The target was an archaeal protein with a ferritin-like diiron domain, a fold built on a bundle of helices. Its site was a helical surface on which exposed leucines and tyrosines lay among charged side chains, many of them acidic.

Target sequence: MTNNNIIEKMNLALGWELRAINMYAHYSANVKGIHRLQLSPMFNTEMTESIEHADIVRKGIVQLGGIPVTERNVHQIIHTTNYKDMLNYSLETEAKAAEVYGELLEIIERSDEQDLYDSIEQIYLAELRSIEEIRLLVDD

The starting binder was a nanobody of 113 residues: QVQLQESGGGLVQAGGSLRLSCAASGNIKSLGAMGWYRQAPGKEREFVAAISSAGNTEYADSVKGRFTISRDNAKNTVYLQMNSLKPEDTAVYYCASLRKWYWGQGTQVTVSS

The predicted pose of the binder on its target:
């Protein structure tokens, strides 16, 4: 019972990570002008972090006996070449991911899965850091 | 309910050091990850550092290499060691519980040039 609830929430988190990978790859390729010099590498870094987070979550699902989702969630990735829009959509995505990870930590805390808790907590802190760094870029 | 109390702020010359403390009291079983945020006059509150229950850390780019977050779980206290301080570090520093978002009252840090 507890494992099924954890697996469901982990798959929600995985769906957001898979979406973030696609979104950051898209924005990295599409950002133009002088802002490209700073933002394209930043988006690539966020993409790489999302790949790493997805791998941790995926392996955790398998270890609990679940089946990880293979597709990103259905929330639309908005195409834009406006760098401020890219940053705002990134912030929204990171905030949603942090919300899911926060709720997931509440569920895992009630189980014996301490190693999983520690891994998810580290992802949660990384999401909080990313939210604040992106928020500072939005406020130009 | 959890109460967080910061201490250790003050006036310091650029290049100097301060150590901030954040003592937690109340129903502390649910604290989890802890963090420091700061707010300069006229600006929004910004992330400084976080520490997980297991002791893993995250830092804002602006403080990495100069600040160190640590915790003493026996004392329910979180610390922020701030070295090589710059005038731009001037702010009110807030301690936070990152699971439930309890906030302290803040402690003023002023770095003069």
């Amino acid at each position: 019972m507890t494992n099924n609830n954890i697996i469901e929430k982990m798959n929600l988190a995985l769906g957001w990570e898979l979406r973030a990978i696609n979104m950051y790859a898209h924005y990295s390729a599409n950002v133009k002008g002088i802002h490209r010099l700073q933002l394209s590498p930043m988006f690539n870094t966020e993409m790489t972090e999302s790949i790493e987070h997805a791998d941790i979550v995926r392996k955790g699902i398998v270890q609990l006996g679940g089946i990880p989702v293979t597709e990103r969630n259905v929330h639309q990735i908005i195409h834009t070449t406006n760098y401020k829009d890219m940053l705002n959509y990134s912030l929204e995505t990171e905030a949603k991911a942090a919300e899911v990870y926060g709720e997931l930590l509440e569920i895992i805390e009630r189980s014996d899965e301490q190693d999983l808790y520690d891994s998810i907590e580290q992802i949660y802190l990384a999401e909080l850091r990313s939210i604040e760094e992106i928020r500072l870029l939005v406020d130009d | 309910q959890v109460q967080l109390q910061e201490s250790g702020g003050g006036l310091v010359q650029a290049g100097g050091s301060l150590r901030l403390s954040c003592a937690a009291s109340g129903n502390i079983k649910s604290l989890g990850a802890m963090g420091w945020y700061r707010q300069a006059p006229g600006k929004e509150r910004e992330f400084v550092a976080a520490i997980s229950s297991a002791g893993n850390t995250e830092y804002a780019d602006s403080v990495k290499g100069r600040f160190t977050i640590s915790r003493d779980n026996a004392k329910n206290t979180v610390y922020l060691q701030m070295n090589s301080l710059k005038p731009e570090d001037t702010a009110v520093y807030y301690c936070a519980s990152l699971r439930k978002w309890y906030w302290g009252q803040g402690t003023q840090v002023t770095v003069s040039s």

Numbering runs sequentially along each chain and does not follow an antibody scheme. All structures and outcomes here are a model's predictions, plausible but untested by experiment.

In the starting complex, the binder's three variable loops, CDR1, CDR2 and CDR3, gathered around target Glu121, Tyr124, Leu125 and Leu128. Its framework reached further along the helix, to target Arg129, Glu132 and Arg135. Each mutant was made from the running best and compared with it.

## Mutant 1: positions 51 and 98

Our calculations indicated that p.Ile51Gln in CDR2, together with p.Leu98Ile in CDR3, favored complex formation. Binder residue 51 only grazed target Leu125, before and after. Leu98 had packed against target Leu128 and made a backbone hydrogen bond to Tyr124, whereas Ile98 packed against Tyr124 and Leu125.

Isoleucine branches closer to the backbone than leucine, which may have suited this hydrophobic patch, although neither substitution was tested alone. Elsewhere, binder Asp61 and Arg99 gained packing with target Glu133 and Tyr124, respectively, while binder Tyr37 lost touch with Glu132. This mutant became the running best.

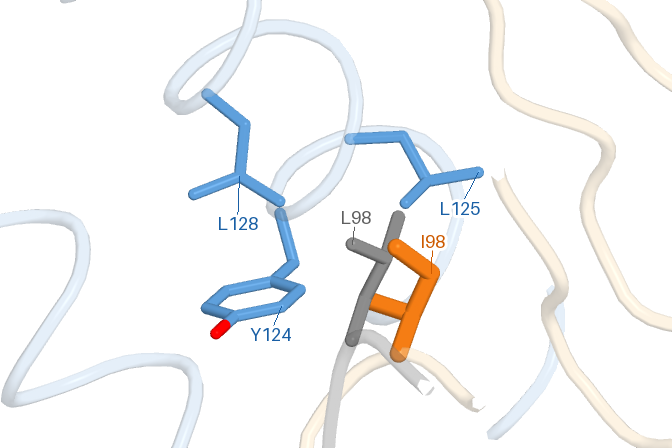
The p.Leu98Ile substitution beside target Tyr124, Leu125 and Leu128, with the old side chain gray, the new one orange and target residues blue. Each close-up shows one of several predicted models, with close polar atoms joined by dashes; the description keeps to bonds found in a majority of the models.

## Mutant 2: positions 52 and 54

Carrying p.Ser52Thr and p.Ala54Tyr in CDR2, the binder was predicted to bind far less readily. Ser52 had rested against target Glu121 and Ala54 against Asp118, but the mutant could not be placed reliably. Both replacements added bulk, so crowding was a plausible cause, though the blame could not be divided. The pair was discarded.

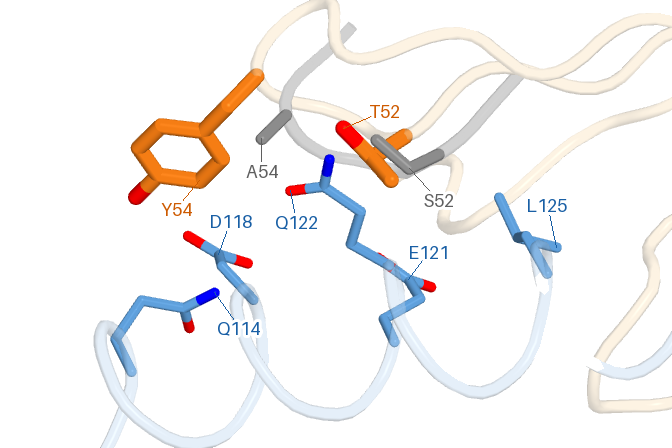
The p.Ala54Tyr and p.Ser52Thr substitutions near target Asp118, Glu121 and Gln122.

## Mutant 3: position 52

Predicted binding with p.Ser52Ile worsened sharply. The model found no dependable arrangement for the complex, and the substitution was dropped. Isoleucine put a branched hydrocarbon where a small polar side chain had met target Glu121. Both replacements tried here branched at the β-carbon, suggesting that this part of CDR2 had little room for that shape.

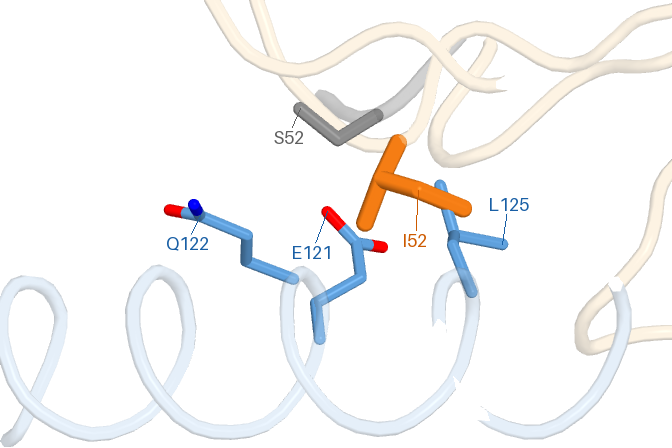
The p.Ser52Ile substitution, overlaid on the earlier design's pose, near target Glu121, Gln122 and Leu125.

## Mutant 4: positions 33 and 58

The calculations indicated that p.Ala33Ile in CDR1, with p.Glu58Gly in CDR2, strongly disfavored complex formation. Ala33 had nestled against target Glu121 and Leu125. Glu58 had lain along target Leu125, Ala126 and Arg129, forming a salt bridge with the arginine.

No trustworthy pose emerged. Isoleucine may have overfilled a small space, while glycine removed both a charge and a packing surface, and either could have been enough. Neither was kept.

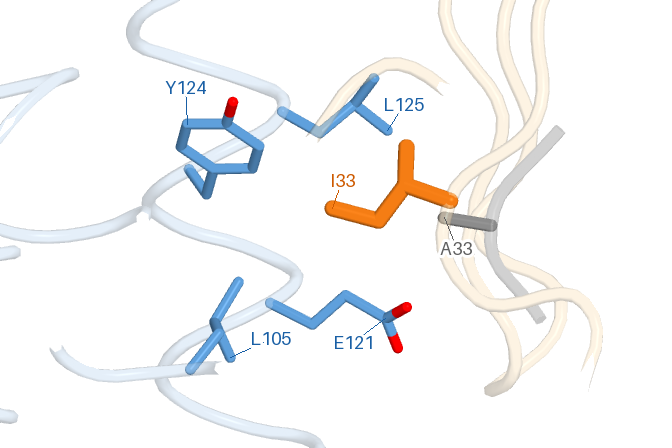
The p.Ala33Ile substitution among target Leu105, Glu121, Tyr124 and Leu125.

## Mutant 5: position 33

With p.Ala33Lys alone, the binder was expected to engage the target much less readily. Lysine might seem a natural partner for target Glu121, yet the complex no longer took a well-defined form. Alanine's methyl group had already reached Glu121 and Leu125, so a long, charged chain probably had nowhere to go. The running best retained Ala33.

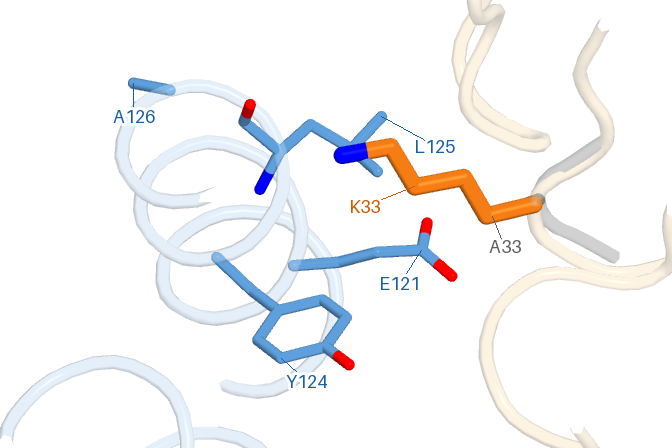
The p.Ala33Lys substitution, superimposed on the earlier design's pose, beside target Glu121, Tyr124 and Leu125.

## Mutant 6: positions 51 and 101

Modelled binding with p.Gln51Tyr in CDR2 and p.Trp101Tyr in CDR3 worsened. Gln51 had only brushed target Leu125, while Trp101 had packed against Leu128. Neither tyrosine kept a lasting contact with the target, and binder Ile98 also lost its packing against Tyr124.

The smaller ring at 101 may have failed to cover the hydrophobic surface that tryptophan reached, but a contribution from position 51 could not be excluded. Both substitutions were set aside.

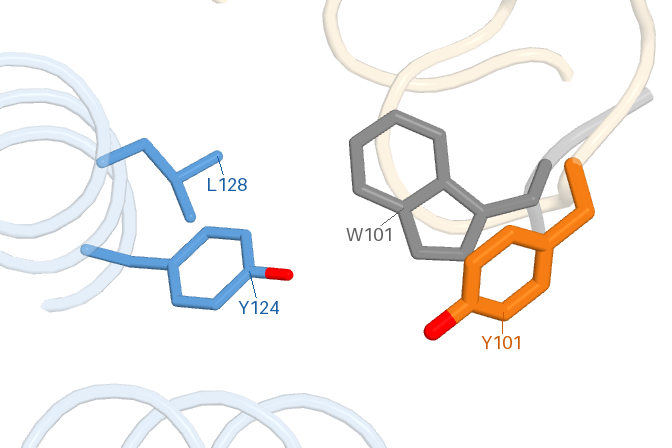
The p.Trp101Tyr substitution next to target Tyr124 and Leu128.

## Mutant 7: positions 56 and 98

Our calculations indicated that p.Asn56Tyr in CDR2, combined with p.Ile98Asp in CDR3, heavily disfavored the complex. Asn56 had touched target Gln122 and hydrogen-bonded to it, and Ile98 had covered Tyr124 and Leu125. The mutant's placement was uncertain.

Burying a carboxylate against hydrophobic residues is generally costly because it must shed water without gaining a partner. That made Asp98 a suspect, though losing the asparagine's hydrogen bond may also have mattered. The running best was unchanged.

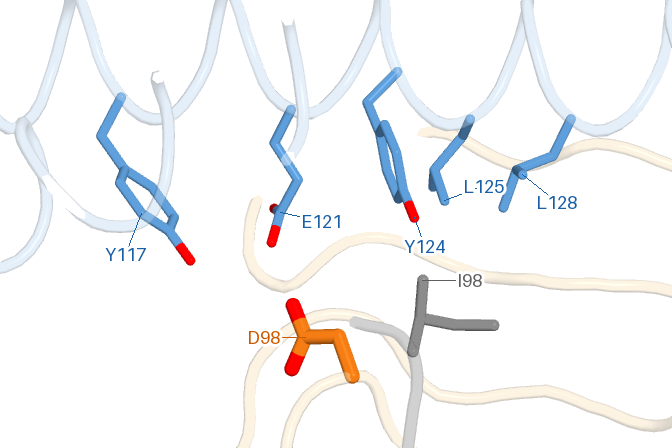
The p.Ile98Asp substitution, laid over the earlier design's pose, near target Tyr124, Leu125 and Leu128.

## Mutant 8: positions 30 and 32

Given p.Ser30Leu and p.Gly32Phe in CDR1, the binder was predicted to bind more readily. Neither original residue had made a persistent contact with the target, and Leu30 made none either. Phe32, however, packed against target Glu109 and Tyr117, and neighboring binder Ala33 regained a backbone hydrogen bond to Glu121.

An aromatic ring in place of glycine offered a broad surface to the target's tyrosine. This was the visible gain, although an indirect effect of Leu30 remained possible. Both substitutions entered the running best.

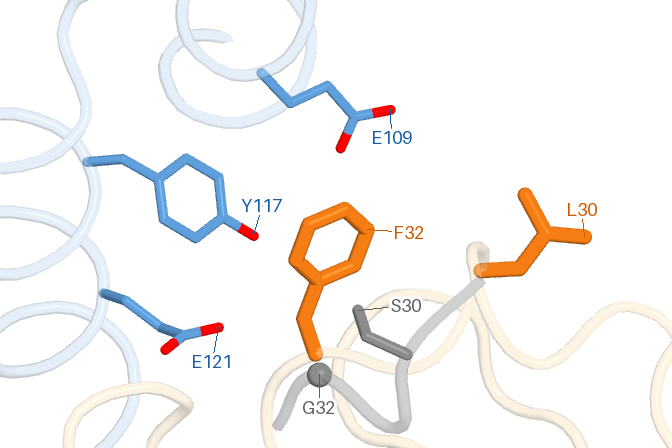
The p.Gly32Phe and p.Ser30Leu substitutions, with target Glu109, Tyr117 and Glu121.

## Mutant 9: position 58

Computed binding with p.Glu58Lys deteriorated greatly. Binder Glu58 had packed against target Leu125 and Arg129 and paired with the arginine's charge. With lysine, no credible pose remained. Reversing the charge presumably turned attraction into repulsion, and the glycine of mutant 4 had also removed this salt bridge. Glu58 stayed.

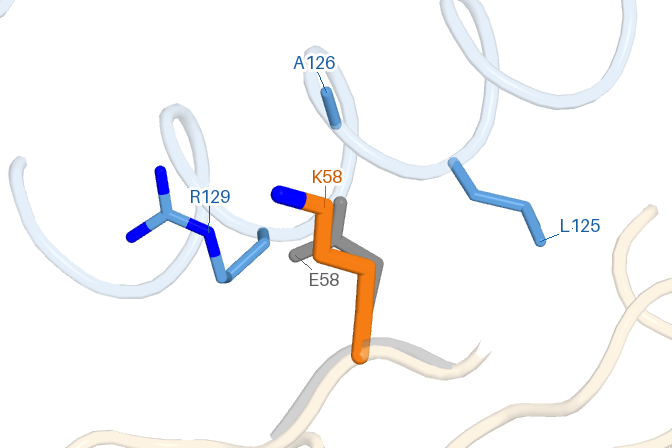
The p.Glu58Lys substitution, mapped onto the earlier design's pose, beside target Leu125, Ala126 and Arg129.

## Mutant 10: positions 98 and 99

The calculations indicated that p.Ile98Val and p.Arg99Val in CDR3 together strongly disfavored complex formation. Ile98 had packed against target Tyr124 and Leu125. Arg99 had stretched across target Gly102, Leu105 and Tyr124, with salt bridges to Glu106 and Glu109 and a hydrogen bond to Tyr117.

The model could not settle on a placement. Shortening both side chains may have left the hydrophobic patch poorly filled, but their separate effects were unknown. The pair was not adopted.

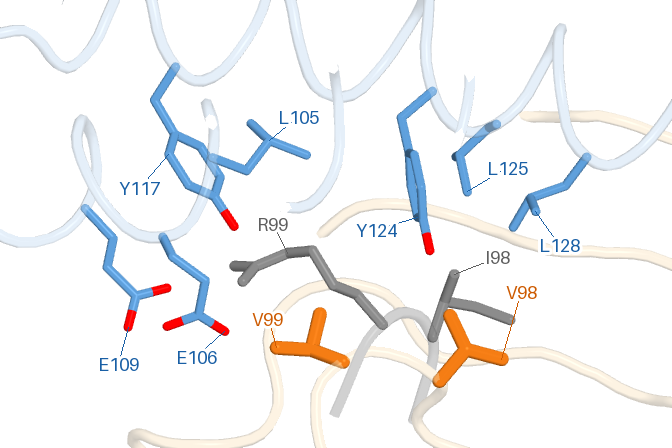
The p.Arg99Val and p.Ile98Val substitutions, overlaid on the earlier design's pose, near target Leu105, Glu106, Glu109, Tyr124 and Leu125.

## Mutant 11: position 32

Bearing p.Phe32Asp, the binder was predicted to bind far less readily. The ring's packing against target Glu109 and Tyr117 vanished, and the aspartate sat close to the like charge of Glu121. Binder Ser52 gained contact with Glu121, but Ile98 lost target Tyr124 and Arg99 lost Gly102.

Lost packing and charge repulsion probably acted together, with the disturbance extending into CDR3. Phe32 was retained.

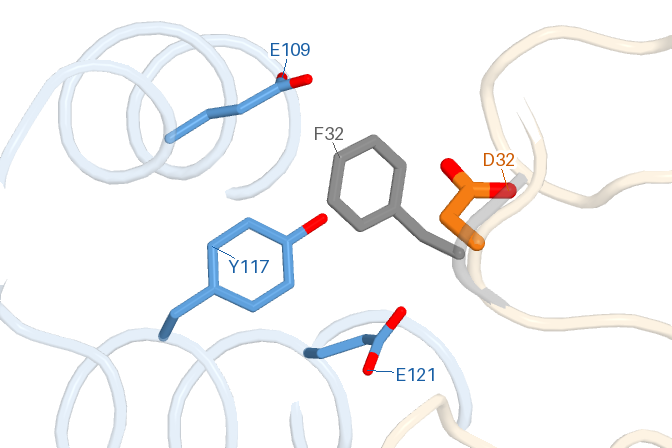
The p.Phe32Asp substitution beside target Glu109, Tyr117 and Glu121.

## Mutant 12: position 99

Predicted binding with p.Arg99Leu fell steeply. Leucine could reproduce neither the arginine's salt bridges to target Glu106 and Glu109 nor its hydrogen bond to Tyr117. With no reliable pose to inspect, one could only infer that it offered too little in exchange. The substitution was rejected.

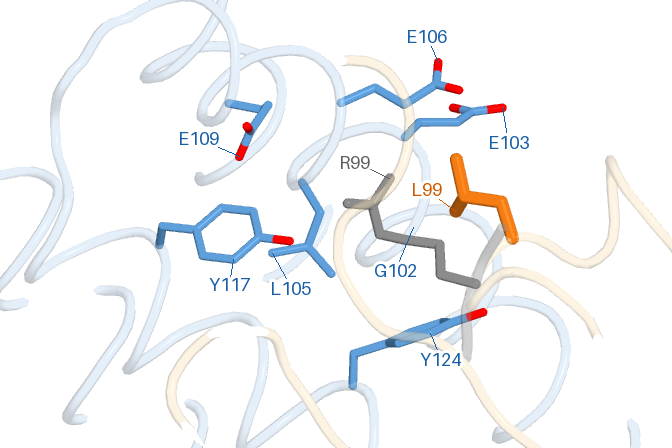
The p.Arg99Leu substitution among target Leu105, Glu106, Glu109, Tyr117 and Tyr124.

## Mutant 13: position 99

Our calculations indicated that p.Arg99Ile favored complex formation. Isoleucine also gave up the arginine's salt bridges and hydrogen bond, but it packed against target Leu105, Glu121 and Tyr124. Binder Trp101 gained both packing and a hydrogen bond with Tyr124. Binder Phe32 exchanged target Glu109 for Arg110, and binder Lys100 lost a salt bridge to Glu109.

A positive charge at 99 was therefore dispensable in the model. Since leucine has the same composition as isoleucine, the difference probably lay in shape. Early branching, with more reach than valine, may have fitted the space, though the contacts did not establish why leucine fared so differently. This mutant became the running best.

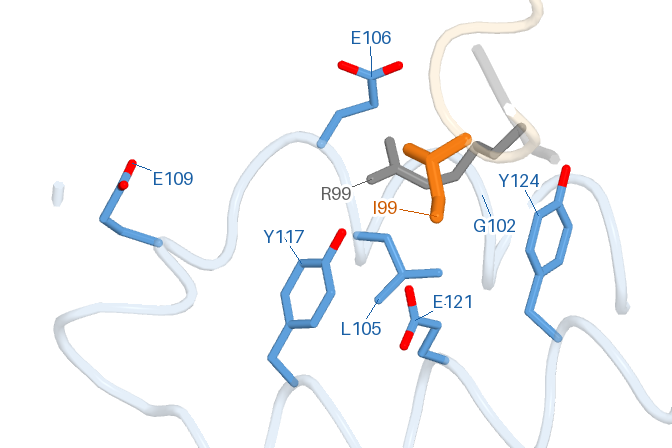
The p.Arg99Ile substitution among target Leu105, Glu106, Glu109, Glu121 and Tyr124.

## Mutant 14: position 53

With p.Ser53Glu in CDR2, the binder was expected to bind much less readily. Ser53 had touched target Arg110 and held Glu121 through both backbone and side-chain hydrogen bonds. The mutant had no convincing pose. Despite the nearby arginine, glutamate probably brought too much length and negative charge toward target Glu121 and Asp118. It was not carried forward.

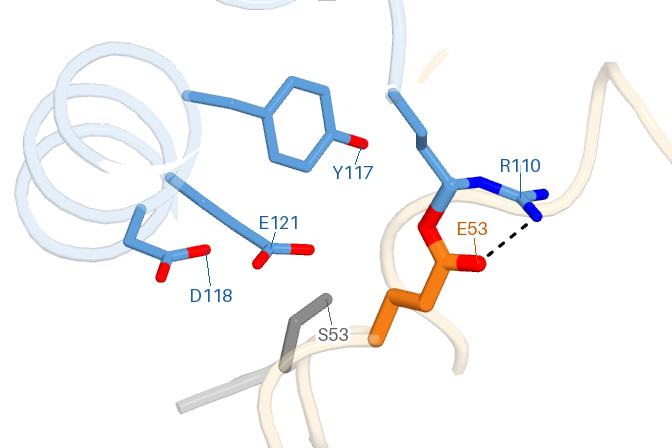
The p.Ser53Glu substitution near target Arg110, Asp118 and Glu121.

## Mutant 15: position 53

Modelled binding with p.Ser53Val also worsened greatly, and the binder's placement was again unreliable. Valine is uncharged, so repulsion alone could not explain both results at this position. Both replacements were larger than serine and lacked its hydroxyl, suggesting that target Glu121 was best met by a small hydrogen-bond donor. Ser53 remained.

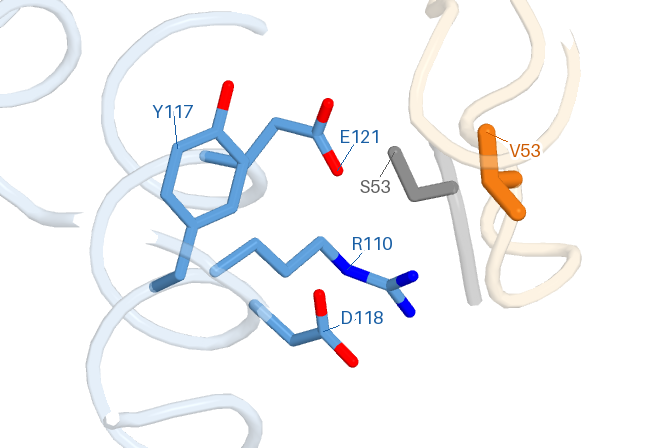
The p.Ser53Val substitution, superimposed on the earlier design's pose, near target Arg110, Tyr117 and Glu121.

## Mutant 16: position 54

The calculations indicated that p.Ala54Met strongly disfavored the complex. Binder Ala54 had sat against target Asp118, and with methionine the model gave no clear binding arrangement. Together with the tyrosine of mutant 2, this suggested that a large, mostly nonpolar side chain was hard to accommodate beside that acid. Alanine was kept.

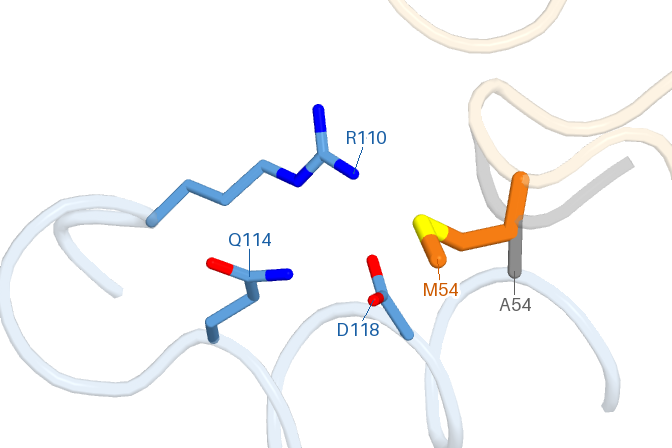
The p.Ala54Met substitution near target Arg110, Gln114 and Asp118.

## Mutant 17: positions 32 and 98

Carrying p.Phe32Ile and p.Ile98Val, the binder was predicted to bind far less readily. Phe32 had packed against target Arg110 and Tyr117, and Ile98 against Tyr124 and Leu125. No dependable pose survived.

Both substitutions preserved hydrophobicity, but one removed a flat ring and the other shortened a side chain, so the fit may have suffered at either place. Valine at 98 was never tested alone. The running best stood.

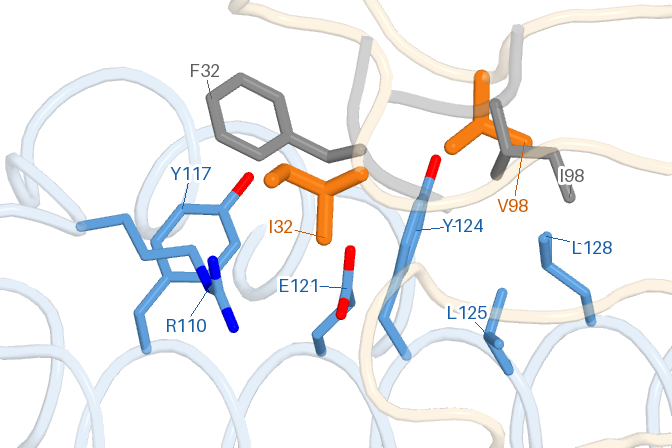
The p.Phe32Ile and p.Ile98Val substitutions, laid over the earlier design's pose, near target Arg110, Tyr117, Tyr124 and Leu125.

## The resulting design

The overall best was mutant 13, which combined p.Ser30Leu, p.Gly32Phe, p.Ile51Gln, p.Leu98Ile and p.Arg99Ile. It was predicted to bind far better than the starting nanobody, and its interface was modelled with confidence.

Final sequence: QVQLQESGGGLVQAGGSLRLSCAASGNIKLLFAMGWYRQAPGKEREFVAAQSSAGNTEYADSVKGRFTISRDNAKNTVYLQMNSLKPEDTAVYYCASIIKWYWGQGTQVTVSS

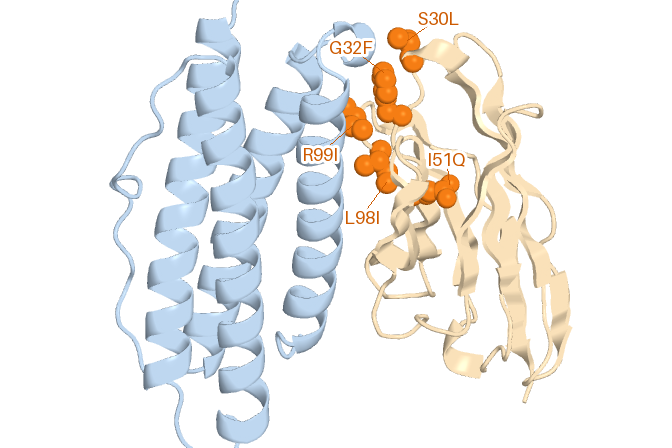
The whole final complex, with the target pale blue, the binder pale orange and side chains that differ from the start as orange spheres.

## What the target wanted

The predictions favored closely fitted hydrophobic side chains over target Leu105, Tyr124, Leu125 and Leu128. Binder Ile98, Ile99 and Trp101 supplied them, while an aromatic ring at 32 met target Tyr117 and Arg110. Shape appeared to matter as much as hydrophobicity, since leucine could not stand in for isoleucine at 99. Leu30 and Gln51 came along with other substitutions and had no demonstrated role of their own.

Around target Asp118 and Glu121, the model preferred small binder residues: Ala33, Ser52, Ala54 and the hydrogen-bonding Ser53. It also favored an acid at 58, opposite target Arg129. Binder Glu44 and Lys100 formed salt bridges with target Arg135 and Glu106, and Phe47 packed against Arg129 and Glu132, but these binder positions were never varied.

The predictions argued against added bulk at binder positions 33 and 52 to 54, negative charge at 32 or 53 near target Glu121, and positive charge at 58. Less certainly, because the substitutions came in pairs, they also discouraged a shorter or charged side chain at 98 and a smaller ring at 101.